The nanobody covered a mostly helical face of the ribosomal processing cysteine protease Prp from an unclassified Spirochaetota bacterium, along with the neighbouring strand edge. This surface mixed hydrophobic side chains with an arginine and several acidic residues. All structures were modelled, and every gain or loss of binding was a computed judgement, not a measurement.

Target sequence: MIDIRLEIRRECLYVRAQGHSLFDKKGQDLVCCAVSTLVDSWFLSSDKLGGGKCEASRKDGFFEAEVSRTEKNDLLFRSLAVSLIPFSEQYPSHIKLCMEEKNGS

Starting nanobody: QVQLQESGGGLVQPGGSLRLSCAASGFKVLAADMRWYRQAPGEEREFVAFIEAFTSKTNYADSVKGRFTISRDNGKNTLYLQMNSLKPEDTAVYFCVADPPYRGESWGQGTQVTVSS

Backbone model:
């Protein structure tokens, strides 16, 4: 089971991914491998192309990141969400996806 | 199953206001590009307003700019159209339209708005 949380905040975009197989090097869980690749690709693209600040922390089975709000980072975040939603619907026993907007006035 | 149910239409005098609602099920409104369209009798369907998935960036037809506001309530999974300074030419059936990821475009049944003295 991989728990993924996507948050749209006023000043940043937030991603958290957590699961015991997440970033596992054995490669036996293809769904987990696909999710890890999408999240890594999103963060790398945000860092190299997005034009804003990016912060991440990683440890065994856990990934967390914040990227600043830029036009490019907004687009990259939407791209990640567009990919993850059908995966979460196709593999509900493997992926739990939570999406939230926390924009204050 | 994607389902959209519009409500809030009715008869209003020129200069009045209405708020349309579109209750959604089968997807999250936060994650879909959402639109309002309208169709007057004998006319083609016409774009009214757009709200972008996740970012909440909006776009409006020139004829409604400054008078109409599209918004959503993610907790209630509902799309809104606030219509102010209504004119007789705003008279139409208003449709909620959803374009969620990995799914086709879905249309509601429509709600009638009539602006008349």
């Amino acid at each position: 089971m991989i728990d993924i949380r996507l948050e749209i905040r006023r000043e940043c975009l937030y991603v958290r991914a957590q699961g015991h197989s997440l970033f596992d090097k054995k490669g036996q869980d293809l769904v987990c491998c696909a999710v890890s690749t999408l999240v890594d690709s999103w963060f790398l693209s945000s860092d190299k192309l997005g034009g804003g600040k990016c912060e991440a922390s990683r440890k065994d089975g856990f990934f967390e990141a914040e990227v600043s709000r830029t036009e490019k980072n907004d687009l990259l975040f939407r791209s990640l969400a567009v990919s993850l939603i059908p995966f979460s619907e196709q593999y509900p026993s493997h992926i739990k996806l939570c999406m939230e907007e926390k924009n204050g006035s | 199953q994607v389902q959209l149910q519009e409500s809030g239409g009715g008869l209003v005098q020129p200069g009045g206001s209405l708020r349309l609602s579109c209750a959604a099920s089968g997807f999250k409104v936060l994650a879909a590009d959402m639109r309002w369209y309208r169709q007057a009798p004998g006319e083609e369907r016409e774009f009214v307003a757009f709200i972008e998935a996740f970012t909440s960036k909006t776009n409006y037809a020139d004829s409604v700019k400054g008078r109409f506001t599209i918004s959503r309530d993610n907790g209630k999974n509902t799309l809104y159209l606030q219509m102010n300074s209504l004119k007789p030419e705003d008279t139409a059936v208003y449709f909620c339209v959803a374009d969620p990821p990995y799914r086709g475009e879905s249309w509601g049944q429509g709600t009638q708005v009539t602006v008349s003295s």

Residues are numbered sequentially along each chain, not by an antibody scheme, and all mutations were in the nanobody. At the outset, its CDR1 and CDR2 met the target's strands and the helix around R78, while CDR3 lay further along that helix, toward E89. The starting design served as the initial running best.

Predicted effect on affinity, F54G: strongly detrimental. In CDR2, F54 had rested against the target's I8, R78, A81 and M99, bridging helix and strands. With glycine there, the nanobody could not be placed reliably. Removing the ring probably emptied a largely hydrophobic site and loosened the loop.

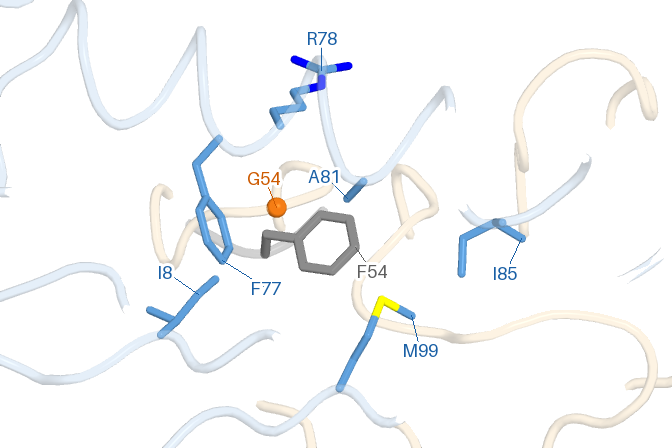
F54G beside the target's I8, F77, R78, A81, I85 and M99, with the old side chain in gray, the new residue in orange and target residues in blue. Each close-up shows one of several predicted models, with close polar atoms joined by dashes; some don't hold up in repeat predictions, and the text doesn't count them.

Here T55Y lowered predicted binding sharply. The CDR2 threonine had lain against the target's D74 and R78, whereas the tyrosine mutant had no dependable binding geometry. A large, rigid ring may have been hard to accommodate so near the helix.

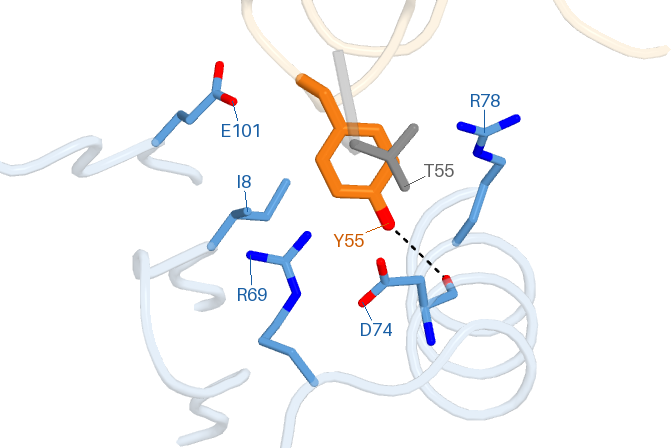
T55Y with the target's I8, R69, D74, R78 and E101.

The R103V mutant was expected to bind the target much worse. R103, in CDR3, had formed a salt bridge with the target's E89, which a short, uncharged valine cannot do. The modelled complex became uncertain, suggesting that this charge pair helped anchor the loop.

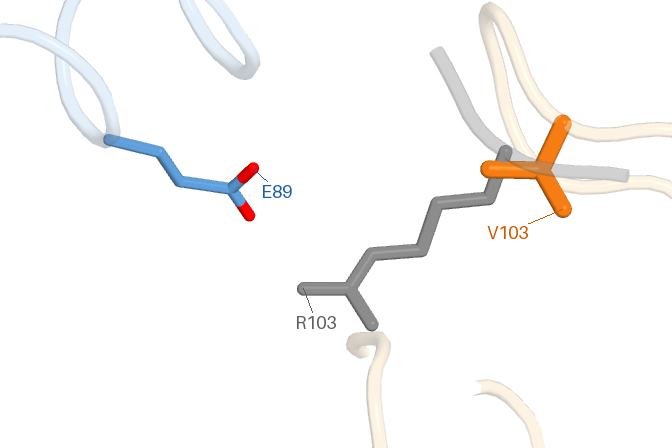
R103V and the target's E89.

Entry for A53Y/F54A: relative to the running best, computed binding deteriorated greatly. The backbone of A53 had hydrogen-bonded to the target's R78, next to the hydrophobic contacts of F54. No convincing arrangement emerged for the mutant. Moving the aromatic ring one place along CDR2 apparently did not replace those contacts, though the two mutations could not be judged separately.

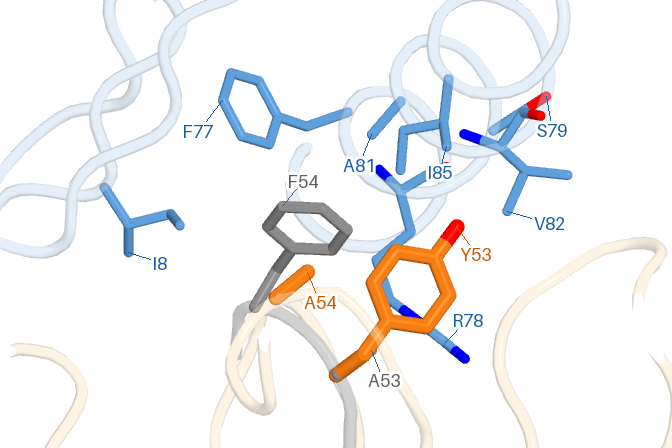
A53Y/F54A laid onto the earlier design's pose, near the target's I8, F77, R78, A81 and V82.

Predicted effect on affinity, Y102N: strongly beneficial. The CDR3 tyrosine had leaned on the target's P86, and asparagine kept that contact. The nanobody's P101 now reached the target's I85, while its L30 lost touch with target I8 and its T55 with target R78. The smaller side chain may have let CDR3 settle better against the helix, although these modest shifts did not fully explain so large a gain. Y102N was carried forward as the running best.

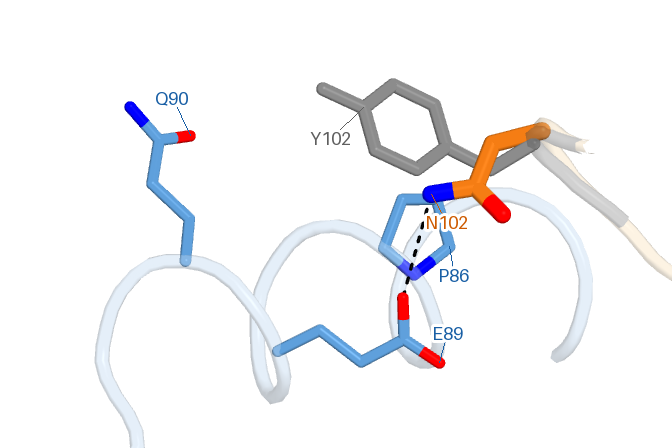
Y102N with the target's P86, E89 and Q90.

Here F54G, now on the Y102N background, reduced modelled binding severely. In this running best the ring touched the target's F77 as well as I8, R78, A81 and M99. Glycine again left the nanobody without a well-defined position, so the CDR3 improvement did not appear to compensate for losing the ring.

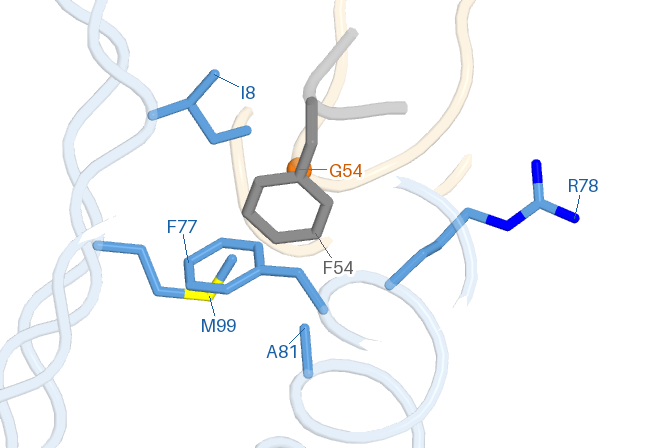
F54G among the target's I8, F77, R78, A81 and M99.

The A31M mutant was predicted to bind far more weakly. A31, in CDR1, had sat against the target's M99, and with methionine in its place no trustworthy complex was found. Both residues are hydrophobic, so the likelier difficulty was size: an alanine already touching the target may leave little room for a longer chain.

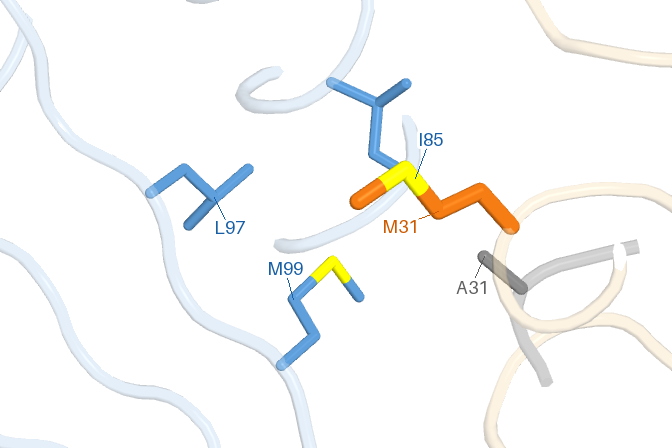
A31M near the target's I85, L97 and M99.

Entry for E52Q/N102W: computed binding fell far below that of the running best. In CDR2, glutamine still lay against the target's R78 but lacked the salt bridge that E52 had made. In CDR3, tryptophan touched the target's I85 as well as P86, while the nanobody's P101 lost I85 and its L30 regained target I8. The missing charge and the return of a bulky ring at position 102 were both plausible causes.

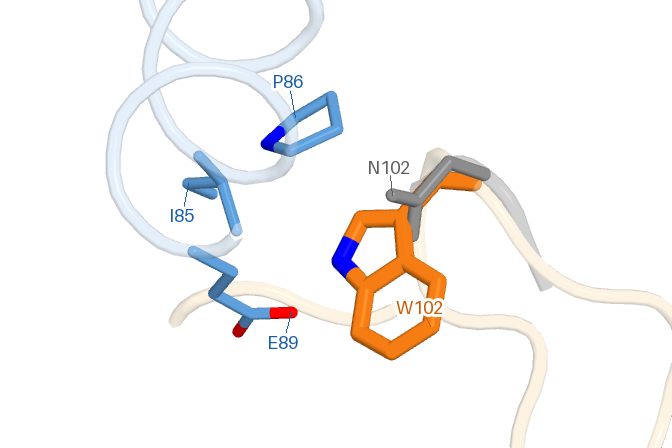
N102W with the target's I85, P86 and E89.

Expected effect on affinity, F54A: highly detrimental. Alanine retained the contact with the target's I8 but lost F77, R78, A81 and M99. The nanobody's A31 also shifted from the target's M99 to I85. As with glycine, the residue seemed too small to span the site between helix and strands.

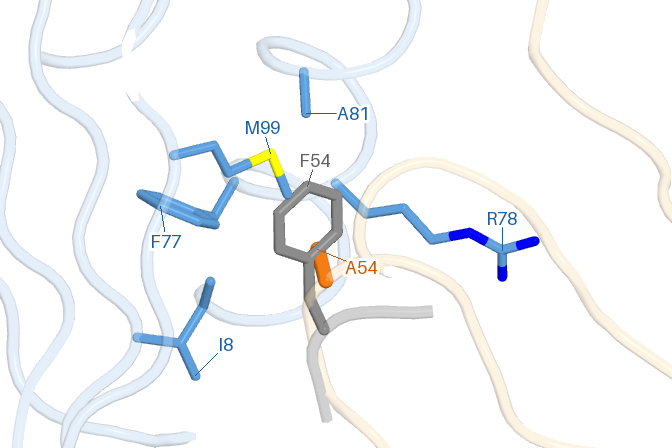
F54A beside the target's I8, F77, R78, A81 and M99.

Here A53T/T55Q weakened predicted binding by a wide margin. Threonine at position 53 only grazed the target's R78, as alanine had in the running best. Q55 kept the contact with the target's D74, added a hydrogen bond to its backbone and reached R78. However, the nanobody's F54 lost R78, and its A31 moved from target M99 to I85. The new hydrogen bond may have come at the cost of disturbing the neighbours, though neither mutation was tested alone.

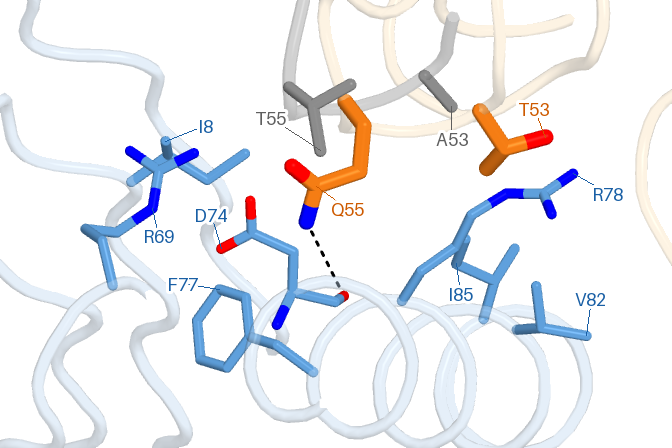
A53T/T55Q with the target's R69, D74, F77, R78 and V82.

The E52R/S56E mutant probably bound much worse, according to the modelling. E52 had been paired with the target's R78, and S56 had been only marginally in contact with the target's E101. The mutant could not be positioned with any certainty. Each CDR2 mutation put a charge near a like charge on the target, so repulsion at either site could have contributed.

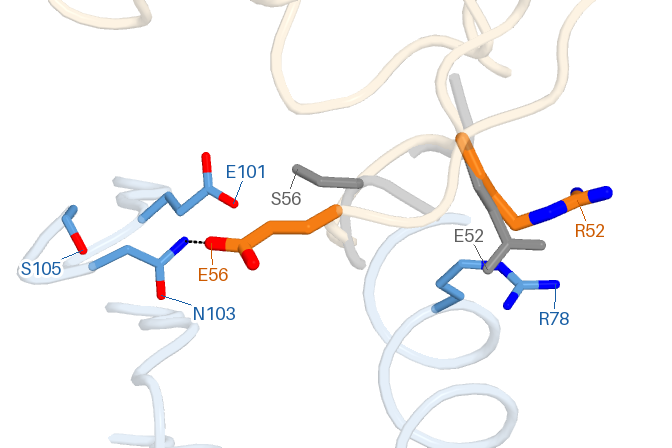
E52R/S56E near the target's R78, E101, N103 and S105.

Entry for A53W: against the running best, predicted binding deteriorated markedly. Alanine had merely brushed the target's R78, yet filling the space with tryptophan gave no credible complex. The indole was probably too bulky for this part of CDR2, a reading compatible with the earlier mutant carrying tyrosine here.

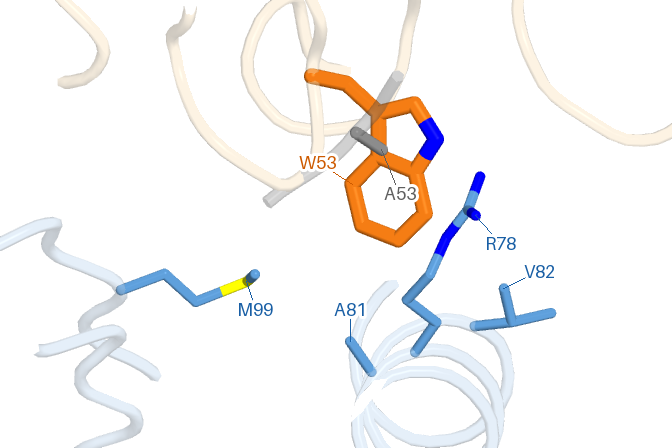
A53W with the target's R78, A81, V82 and M99.

Computed effect on affinity, T55V/R103G: very detrimental. Valine, close to threonine in shape, preserved the contact with the target's D74. Glycine gave up the salt bridge to the target's E89 and made no lasting contact, while the nanobody's F54 traded target F77 for I85. Given the R103V result, the lost charge was the likelier cause, but a cost from removing the threonine hydroxyl could not be excluded.

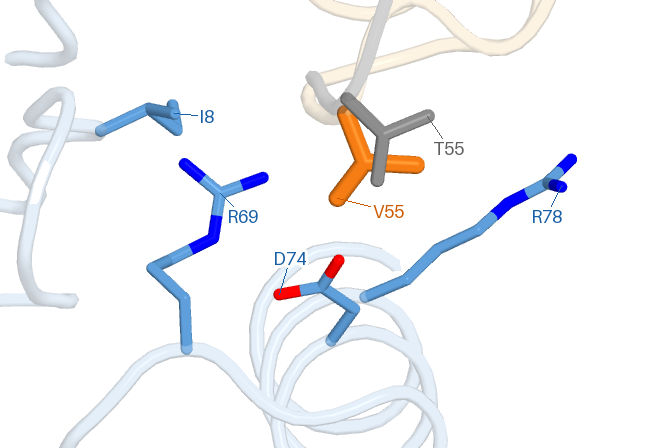
T55V beside the target's I8, R69, D74 and R78.

Here L30M/R103N lowered predicted binding, though less drastically. In CDR1, methionine lay along the target's M99, E100 and E101, just as leucine had. N103 had no persistent partner, so the salt bridge to the target's E89 was again missing. The nanobody's N102 picked up contacts with target I85 and E89, which may have softened the loss.

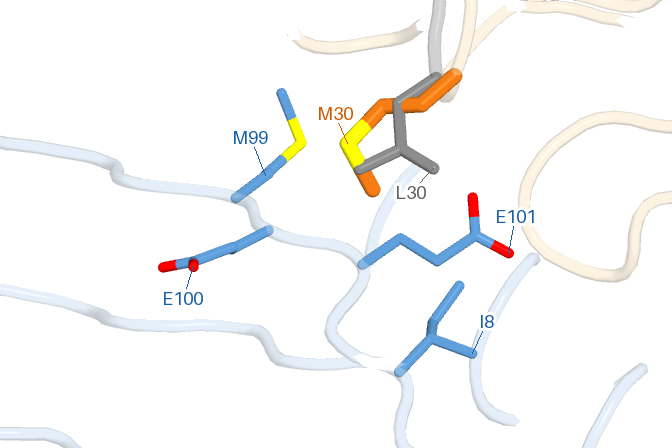
L30M with the target's I8, M99, E100 and E101.

The P101Y mutant was expected to bind far less well. This CDR3 proline had nestled against V82, I85 and P86 on the target's helix, and the tyrosine version found no settled orientation. Proline offers a compact hydrophobic surface and restrains the backbone, and tyrosine probably sacrificed both advantages.

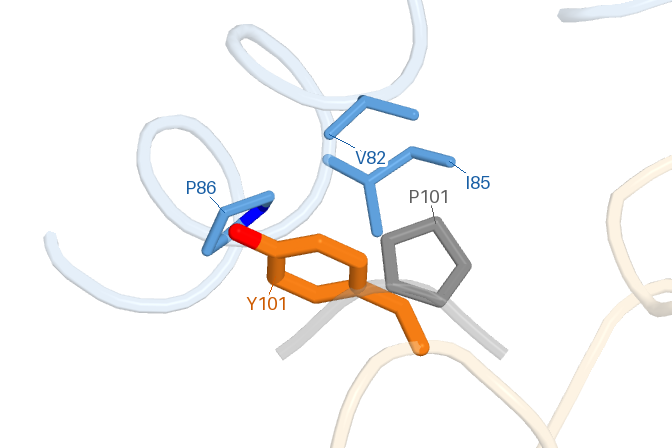
P101Y against the target's V82, I85 and P86.

Entry for F54N/N102D: modelled binding dropped steeply from the running best. A polar amide replaced the ring that had contacted the target's I8, F77, R78, A81 and M99, and a negative charge replaced the neutral side chain on the target's P86. The resulting placement was unreliable. The other position 54 mutants suggested that losing the ring was enough, leaving the effect of aspartate near the target's E89 unresolved.

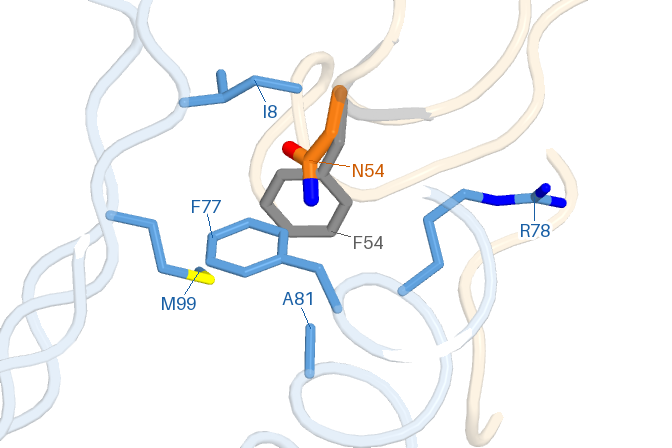
F54N laid onto the earlier design's pose, with the target's I8, F77, R78, A81 and M99.

Predicted effect on affinity, D33E/A53D: beneficial. D33 in CDR1 had formed a salt bridge with the target's R78 in the starting design, but in the running best both it and A53 made only glancing contact there. The longer E33 restored that bridge, and D53 lay against R78 and formed its own. A framework salt bridge between the nanobody's R72 and the target's E101 was lost. Surrounding the arginine with carboxylates plausibly outweighed this, although neither mutation could be credited alone. Both were kept.

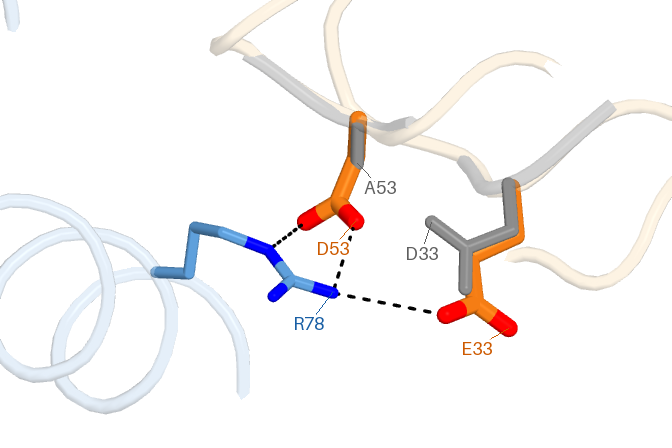
D33E/A53D around the target's R78.

The best design overall was D33E/A53D/Y102N. It was predicted to bind far better than the starting nanobody, with a confidently modelled interface.

Final nanobody: QVQLQESGGGLVQPGGSLRLSCAASGFKVLAAEMRWYRQAPGEEREFVAFIEDFTSKTNYADSVKGRFTISRDNGKNTLYLQMNSLKPEDTAVYFCVADPPNRGESWGQGTQVTVSS

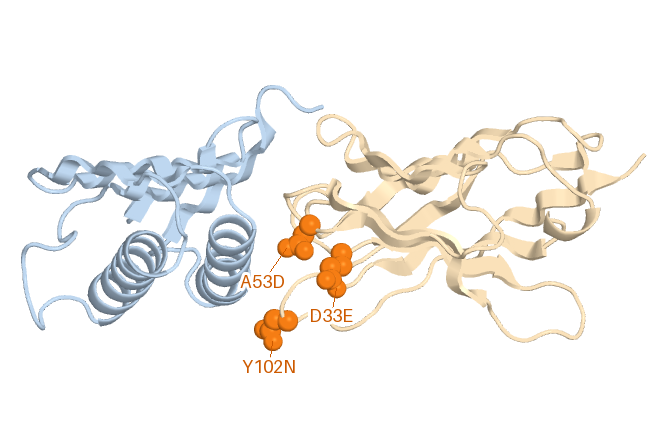
The whole final complex, with the target in pale blue, the nanobody in pale orange and side chains that differ from the start as orange spheres.

Taken together, the predictions favored a binder that surrounded the target's R78 with acidic side chains, here E33, E52 and D53, and answered the target's E89 with a positive charge, here R103. Between helix and strands, they favored a large hydrophobic ring, F54, against the target's I8, F77, R78, A81 and M99. Compact residues suited the rest of the helix: P101 on target V82, I85 and P86, N102 on target P86, and T55 on target D74. Along the strand edge, the nanobody's K28, L30 and A31 covered the target's M99, with L30 extending over E100 and E101, and the framework's N74 hydrogen-bonded to target E101.

The predictions argued against shrinking the ring at nanobody position 54, removing the charge at 103, placing methionine at 31, or putting bulky aromatics at 53, 55, 101 or 102. They also disfavored neutralizing or reversing the charge at 52, though that evidence came only from double mutants.